# Replacements in a minibinder against a YwqK family antitoxin

A phenylalanine projects from a short helix beside the strands and loops that make up most of this binding site. The target is a YwqK family antitoxin from a Shewanella toxin-antitoxin system, possibly a single domain of it, and the binder has 78 residues.

Target sequence: MCRTISLLAILMTLVSGCSSTEQTVLFDDLQQRNGAIYYQDALYTGKFIDTDKQQRVRAKGYLKDGLLQGEVVSYDGHGRVTKSEHFKDGKPHGPITKFYADGTIEEQGQFHQGEAVGKWLLYYNNGALARESFHKNDRPDGQWTYFNEDGTIKQIRTYKNGQRI

Starting binder: MARLRLVELRFRYPDDDDDDDDFYSDRFGFLQNNIVTFDGYDVDISSLDASEDDDGDEIVTFTLDNGVRVRARLRDVD

Folding the sequences together gives this model.
């Protein structure tokens, strides 16, 4: 009796739990207060879609407790992906990739807790490497190598603590 | 109530001998009521002149108190 009801309630709960409790809102319906994003006076957790005046998608992402969380994908006016960024607790954290209109990679790098770090690569539209650069603590660091489209070195710059040396 | 917008930000660090437009990284900020909010900053852009990039997006540039220049790409601001 109770166990049979519990099994049916578990199945109904599992079906209800399998039904998405996720909501998707238009970014226009959100409000910012003190650096956090609210929906109808509550910190928002869920997906969002940001659109232009023509209702075309500019970005899709996720908020957790009013802060950017996970991947944010940006689009051009033709529905092509232009950028993928990752967030943790409102700060850039993880890989970033930018794309040319034809879907080839324009730039890639990474953040750690809001700061650009490590190696960053920029490409020409023909797929040739245009720049290899490094960041430490969100500042330019180490050797920055700029290439011509033919792969020959155009320029080398060296940075320490964000200053060209 | 003004619409909340995601805006793209690019940072350029000070360099005595660097004249190129080499912005180093992208981030997101928020725009509402002419205030761009990011990394604990609130920047009032109401008095700044906007330009357009090649894609027709409005561009506003400002300098932070640590000398970092920020290029904000705004779409459908009004």
């Amino acid at each position: 009796m109770c166990r049979t009801i519990s099994l049916l309630a578990i199945l109904m709960t599992l079906v209800s739990g399998c039904s998405s409790t996720e909501q998707t809102v238009l970014f226009d319906d959100l409000q910012q207060r003190n650096g956090a994003i609210y929906y109808q006076d509550a910190l928002y957790t869920g997906k969002f879609i940001d659109t232009d005046k023509q209702q075309r998608v500019r970005a899709k992402g996720y908020l957790k407790d009013g802060l950017l969380q996970g991947e944010v994908v940006s689009y051009d006016g033709h529905g092509r992906v232009t950028k993928s960024e990752h967030f943790k607790d409102g700060k850039p954290h993880g890989p970033i990739t930018k794309f040319y209109a034809d879907g080839t990679i324009e730039e890639q790098g990474q953040f750690h807790q809001g700061e650009a770090v490590g190696k960053w690569l920029l490409y020409y539209n023909n797929g040739a490497l245009a720049r290899e650069s490094f960041h430490k603590n969100d500042r330019p660091d180490g050797q920055w190598t700029y290439f011509n489209e033919d792969g020959t070195i155009k320029q080398i710059r060296t940075y320490k603590n964000g200053q060209r040396i | 109530m003004a619409r909340l917008r995601l805006v793209e930000l690019r940072f350029r660090y000070p360099d005595d001998d660097d004249d190129d437009d080499d912005f180093y990284s992208d981030r997101f900020g928020f725009l509402q009521n002419n205030i761009v909010t990011f990394d604990g900053y609130d920047v009032d852009i109401s008095s700044l002149d906007a330009s357009e990039d090649d894609d027709g997006d409005e561009i506003v540039t400002f300098t932070l108190d640590n000398g970092v220049r920020v290029r904000a790409r705004l779409r459908d601001v009004d």

All structures and effects on binding are computed, and none has been tested by experiment. Each design makes replacements in the binder and is compared with the parent sequence, meaning the best one so far.

## Design 1

Q: What does L6->Q do in the binder's first strand?

A: It is predicted to be neutral, so the parent sequence stays. Leucine packs against target F27 and F48, whereas glutamine hydrogen-bonds to target D50. New polar contacts, including some to target Q32, may offset the lost hydrophobic packing.

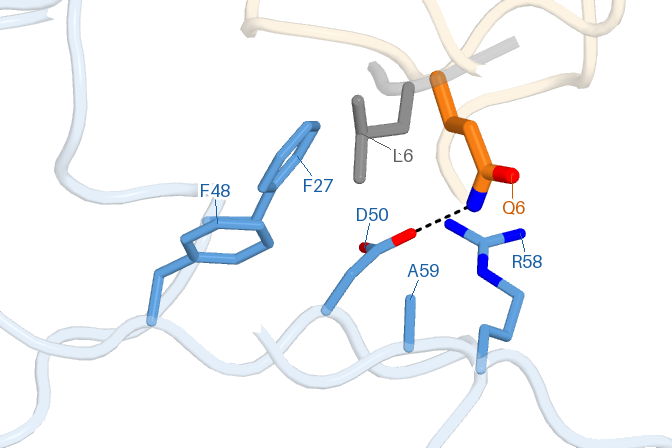
L6->Q near target F27, F48 and D50, with the old side chain gray, the new one orange and target residues blue. Here and below, any dashes link polar atoms that lie close in one sampled model; the description keeps to bonds found in a majority of the models.

## Design 2

Q: How does L4->Y, in the binder's opening loop, affect binding?

A: Predicted binding is reduced, and L4 stays. Leucine nestles among target F27, L30, Q31, Q32 and I37. With tyrosine, the complex cannot be modeled reliably. The ring may be too bulky, but there are no dependable contacts to confirm this.

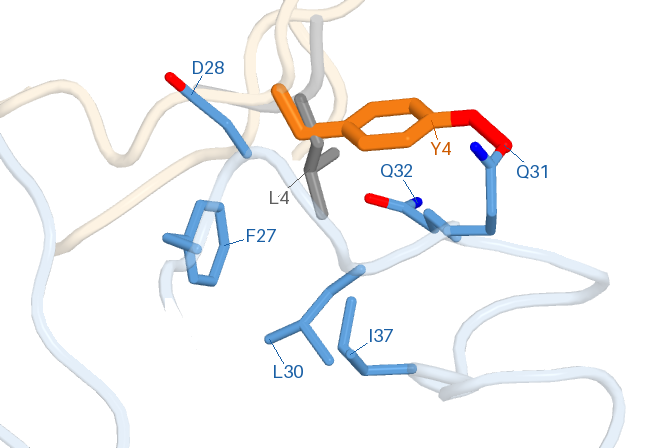
L4->Y beside target F27, L30, Q31 and I37.

## Design 3

Q: What follows from D15->S in a loop together with D26->G in the second strand?

A: The pair is expected to hurt and is dropped. Binder D15 rests against target R164, which serine only grazes. Binder D26 forms salt bridges with target K83 and K98 and packs against I96, all of which glycine gives up. Lost charge pairing and a more flexible strand are plausible causes, though neither replacement is tested alone.

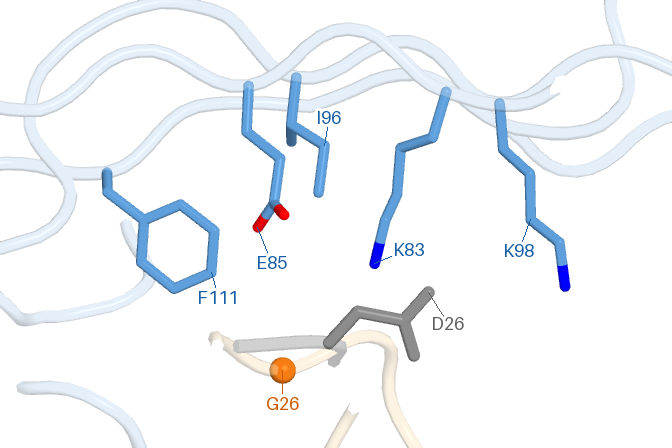
D26->G near target K83, I96 and K98.

## Design 4

Q: What is the effect of F30->R in the binder's second strand?

A: It is predicted to impair binding, so F30 remains. Phenylalanine lies against target F27, Q32, I37 and L68. Arginine hydrogen-bonds to target Q32 and still touches I37, but leaves F27 and L68. A charged side chain seems a poor cover for this largely hydrophobic patch.

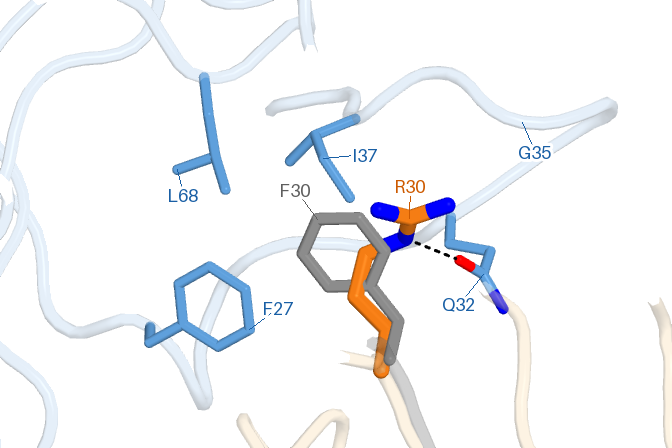
F30->R among target F27, Q32, I37 and L68.

## Design 5

Q: How does the binder fare with L4->V, Y24->F, F30->Y and D78->E?

A: Predicted binding is essentially unchanged, and the parent sequence stands. Binder V4 keeps target F27, Q31 and Q32 but no longer reaches L30 or I37. Binder Y30 retains the old ring's packing except with target L68. Binder F24 adds target H135 to its contact with W144, while E78 has no lasting partner. These conservative changes may each be mild, or may cancel.

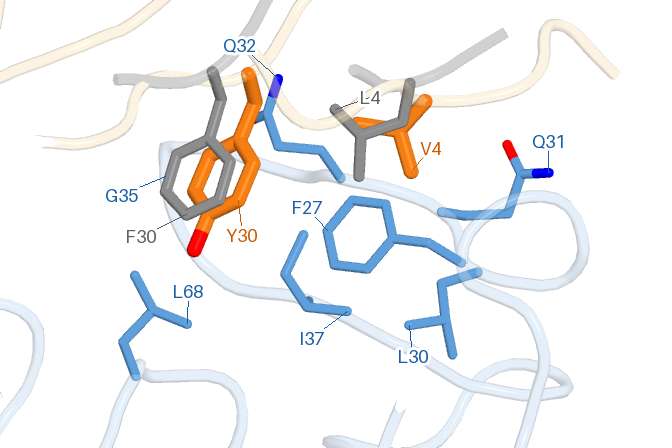
L4->V and F30->Y around target F27, Q32 and I37.

## Design 6

Q: What happens with R5->K in the first strand and D78->N at the C-terminus?

A: Together they are predicted to be beneficial, and both enter the parent sequence. Binder R5 pairs with target D28. Lysine keeps that salt bridge, adds one to target D50 and hydrogen-bonds to the target T51 backbone, while the backbone of binder L6 also bonds to D50. Binder residue 78 only brushes target K53 in either form. The contacts point toward lysine, but its share is not isolated.

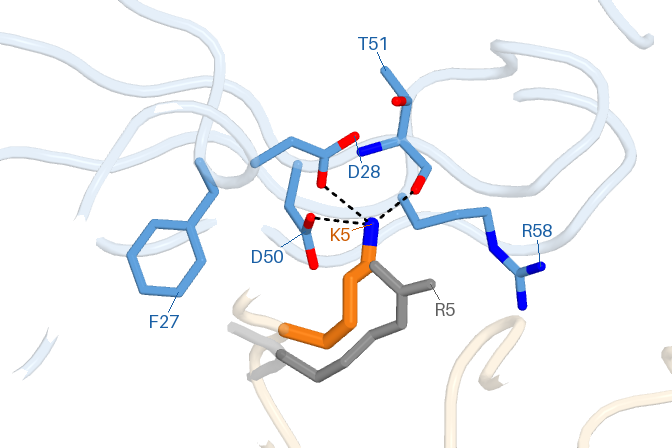
R5->K near target D28, D50 and T51.

## Design 7

Q: What comes of D57->E in the binder's sixth strand?

A: This replacement is predicted to be deleterious and is discarded. Aspartate forms a salt bridge with target R58, whereas glutamate finds no stable partner. The backbone bond from binder L6 to target D50 also disappears. With the charge unchanged, the extra methylene probably misplaces the carboxylate.

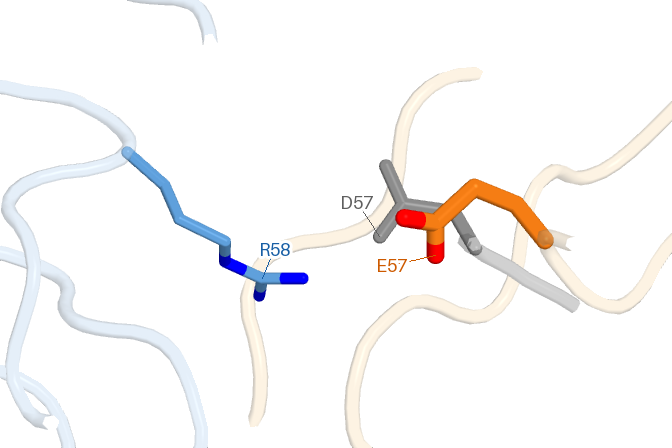
D57->E beside target R58.

## Design 8

Q: How does D22->G, in the binder's acidic loop, turn out?

A: No appreciable change in binding is predicted, and D22 is retained. Its salt bridge to target R131 vanishes with glycine, and nothing takes its place. A charge pair on a flexible loop may be worth little when water competes for both partners.

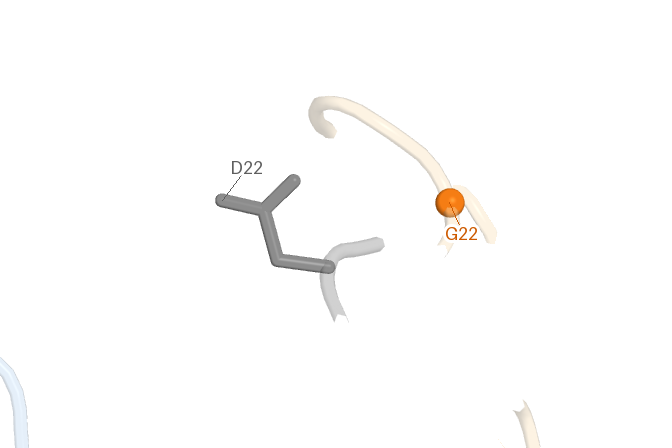
D22->G, with the old binder laid onto the new pose and no target residue close enough to draw.

## Design 9

Q: What does R27->T do in the binder's second strand?

A: Predicted binding is improved, and T27 is carried forward. Arginine bonds to the target G114 backbone and pairs with target D138, while threonine instead packs against target P92. Elsewhere, binder D19 and D26 gain salt bridges to target R164 and K83, respectively. Threonine favors strands and may help this segment settle, outweighing the lost contacts.

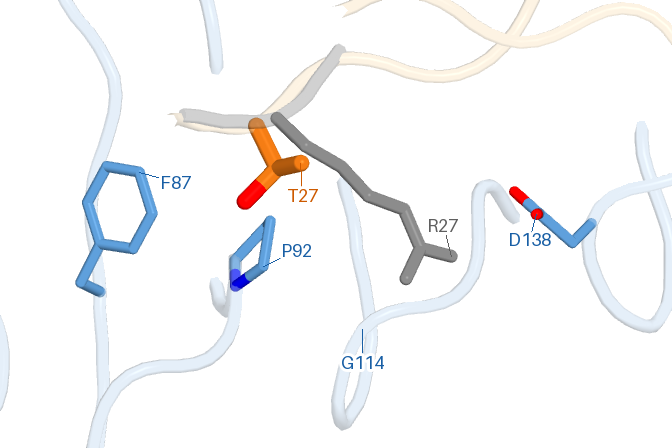
R27->T near target P92, G114 and D138.

## Design 10

Q: What is the result of F23->Y in the acidic loop?

A: The predicted effect is neutral, leaving the parent sequence as it is. Neither ring holds a steady contact with the target, so the added hydroxyl has no evident role. The bridge from binder D19 to target R164 is lost at no apparent cost.

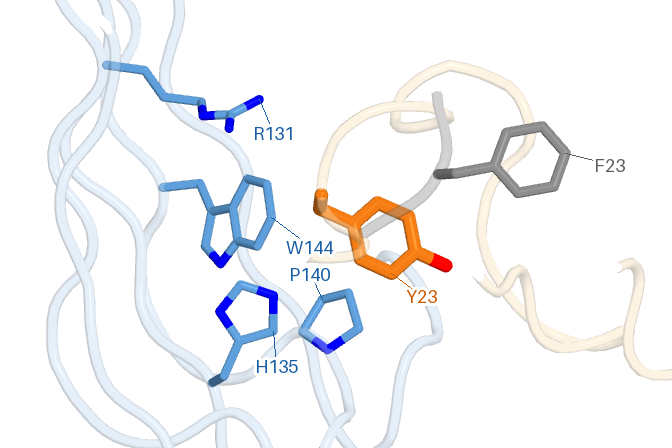
F23->Y near target R131, H135, P140 and W144, with the old binder laid onto the new pose.

## Design 11

Q: How does F11->L in the first strand affect the complex?

A: It is expected to hurt, so F11 stays. Neither side chain consistently touches the target here, but binder F23 displaces Y24 against target P140 and W144, and binder R75 loses its hydrogen bond to target S74. The effect seems indirect, perhaps arising from altered packing within the binder.

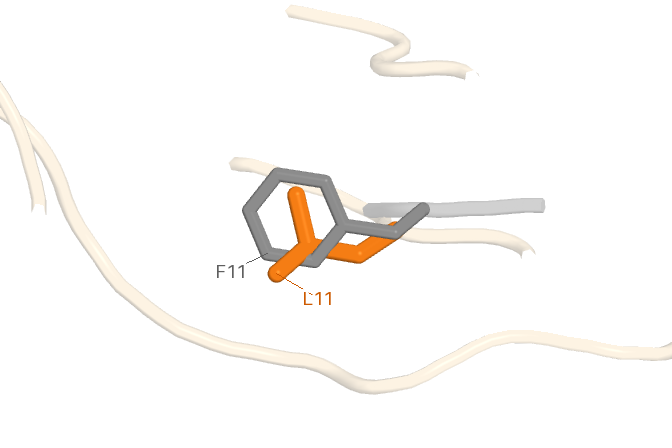
L11 in place of F11, with no target residue close enough to draw.

## Design 12

Q: What happens with L4->P in the opening loop?

A: Proline is predicted to impair binding and is not kept. Leucine packs against target F27, L30, Q31 and Q32, while proline merely skims F27, D28 and L30. Binder D16 also loses its bridge to target R139. Alongside the tyrosine and valine designs, this suggests that the position suits a medium-sized aliphatic side chain without proline's backbone constraint.

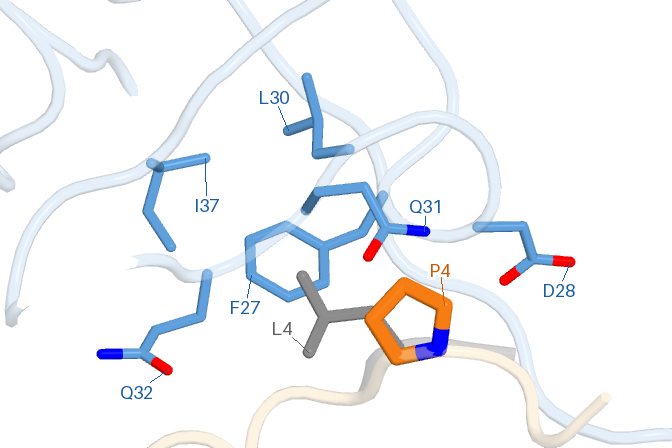
L4->P beside target F27, D28, L30 and Q31.

## Design 13

Q: What do E8->R, F23->Y, F28->L and V68->R do together?

A: The set is predicted to improve binding and becomes the parent sequence. Binder E8 pairs with target K83, whereas R8 bridges to target E85 while lying against the like-charged K83. Binder L28 keeps the phenylalanine's packing with target V72, E85 and F87, but loses L68. In the seventh strand, binder V68 has no steady partner, while R68 reaches the target G114 backbone and D138, the partners once held by binder R27. Binder Y23 stays unengaged.

The pose also shifts: binder L4 and F30 gain target I37 and L68, respectively, and binder K5 loses its salt bridges and hydrogen bond. No single replacement can be credited.

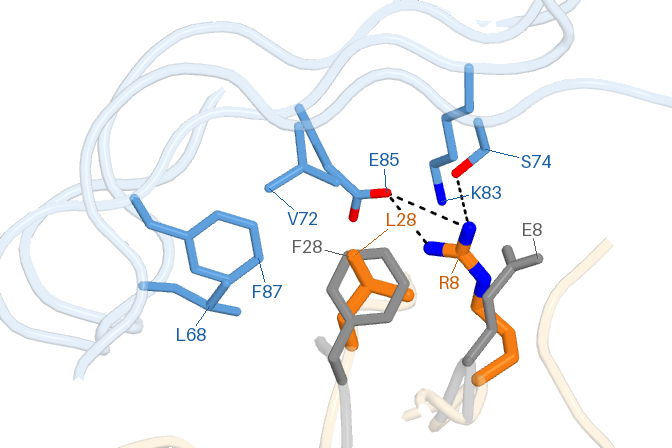
F28->L and E8->R near target V72, K83, E85 and F87.

## Design 14

Q: What is the effect of D42->R in the binder's fourth strand?

A: It is expected to help, and R42 joins the parent sequence. Both side chains only graze target N34 and G35, so local contacts do not explain the gain. Farther away, binder F11 meets target F111, binder D16 pairs with target R139, and binder D17 packs against target R164. Binder Y24 leaves target P140 and W144. The benefit may come from this rearrangement.

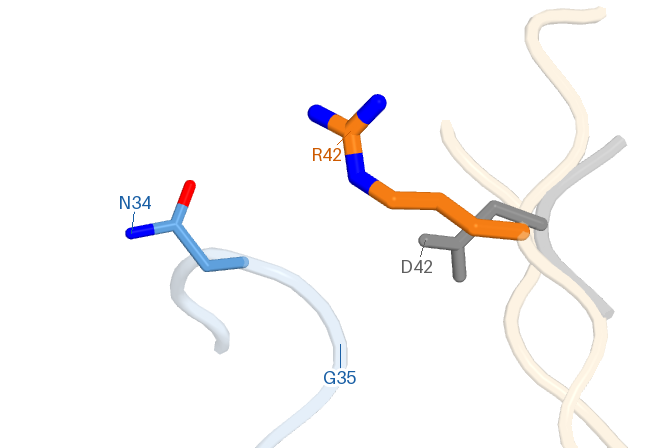
D42->R near target N34 and G35.

## Design 15

Q: How do T61->E in the sixth strand and V77->L near the C-terminus fare?

A: Predicted binding is reduced, and neither is adopted. Binder position 61 has no steady target contact in either form. Binder L77, like valine, lightly touches target R58, A59 and S74, but no longer D50. The clearer losses are distant: binder D15 and D16 release target R139, and D15 also releases Q163. How either replacement would cause this is unclear.

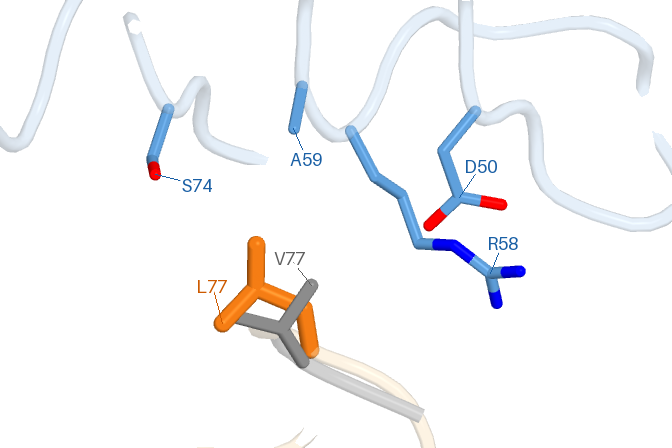
V77->L near target D50, R58, A59 and S74.

## Design 16

Q: What does D39->N do in the loop after the binder's third strand?

A: It is predicted to be strongly deleterious, so D39 stays. Aspartate forms a salt bridge with target K91, its backbone bonds to target G90 and K91, and it packs against target P92. Asparagine keeps only P92 and turns toward target G114. Binder F11 and D15 lose contacts too. Since the two side chains are similar in size, the charge probably holds this loop in position for its backbone bonds.

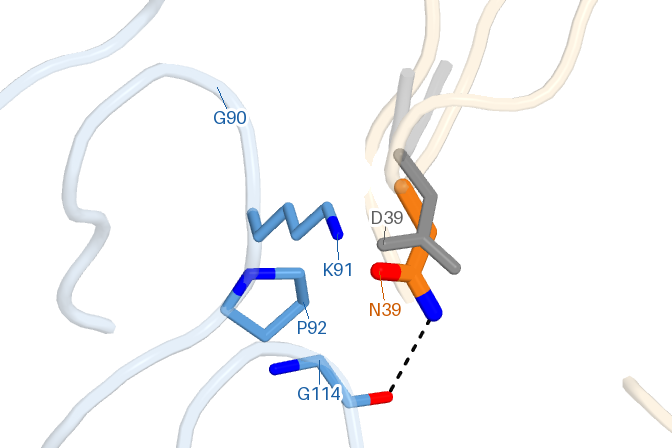
D39->N among target G90, K91, P92 and G114.

## Design 17

Q: What follows from combining Y13->Q, D17->E, F30->W and R68->K?

A: Predicted binding is greatly reduced, and the set is dropped. Binder Q13 trades the tyrosine's packing against target D138 and R139 for a hydrogen bond to Y159. Binder E17 loses the aspartate's hold on target G162, Q163 and R164, backbone bonds included. Binder K68 still pairs with target D138 but misses the G114 backbone. Binder W30 keeps the hydrophobic contacts and adds a bond to target Q32. The lost loop contacts look like the likelier cause, though the replacements cannot be separated.

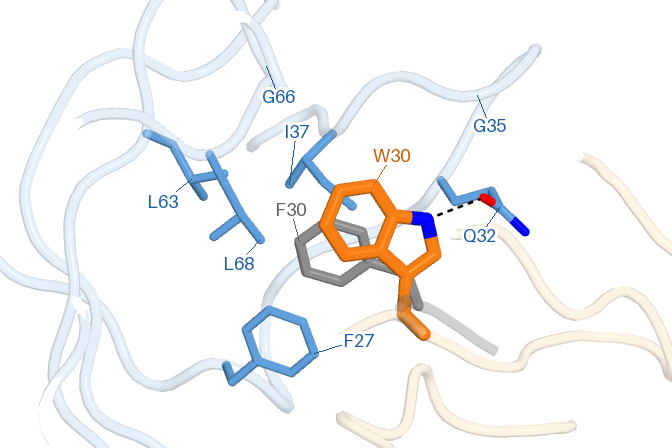
F30->W among target F27, Q32, I37 and L68.

## Design 18

Q: How does the binder respond to L6->V with F30->Y?

A: The pair is predicted to impair binding severely, and the parent sequence stays. Binder L6 and F30 both pack against target F27, with F30 also covering I37 and L68. The new complex has no trustworthy pose, so its contacts cannot be read. Y30 is tolerated in design 5 and Q6 in design 1, so valine itself, the combination or the changed background could be responsible.

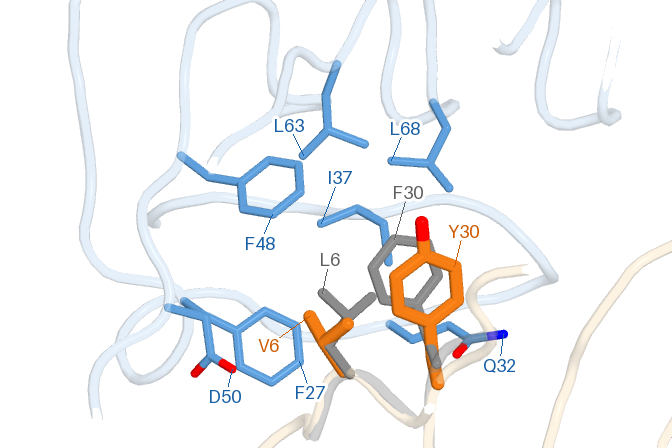
F30->Y and L6->V around target F27, F48, I37 and L68.

## The final design and what the target wants

Design 14 is the best overall, with a confidently modeled interface and predicted binding far better than at the start. It carries R5->K, E8->R, F23->Y, R27->T, F28->L, D42->R, V68->R and D78->N.

Final binder: MARLKLVRLRFRYPDDDDDDDDYYSDTLGFLQNNIVTFDGYRVDISSLDASEDDDGDEIVTFTLDNGRRVRARLRDVN

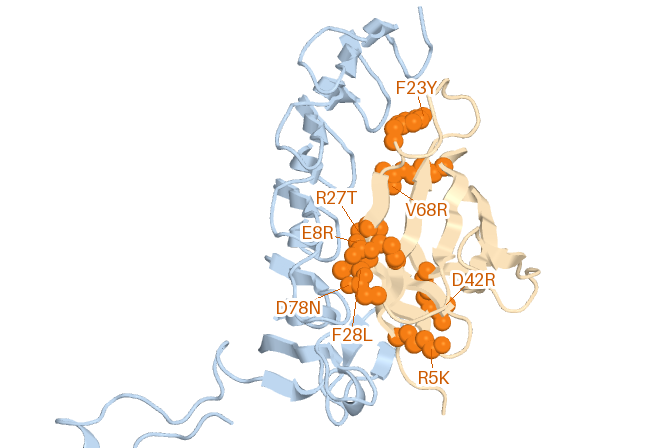
The final complex, with the target pale blue, the binder pale orange and side chains that differ from the start as orange spheres.

The predictions favor hydrophobic cover around target F27, L30, I37 and L68, supplied by binder L4, L6 and F30. Position 4 suits a medium aliphatic side chain, and position 30 an uncharged aromatic one, most dependably phenylalanine. Binder L28 extends the packing across target V72 and F87.

Around this patch, they favor well-placed charges. The clearest case is binder D39 at target G90 and K91. Binder R8 toward target E85 and R68 toward target G114 and D138 belong to a favorable set, without being tested alone. Binder Y13, D15, D16 and D17 engage the target loops around R139 and R164, and several designs with reduced predicted binding lose contacts there. Binder T27, R42, F11 and D57 are also preferred over the alternatives tried, possibly in part through indirect effects.

The predictions argue against tyrosine or proline at binder position 4, arginine at 30, V6 combined with Y30, and above all removing the charge at 39. Even a conservative replacement needs checking when the original residue makes a precisely placed polar contact.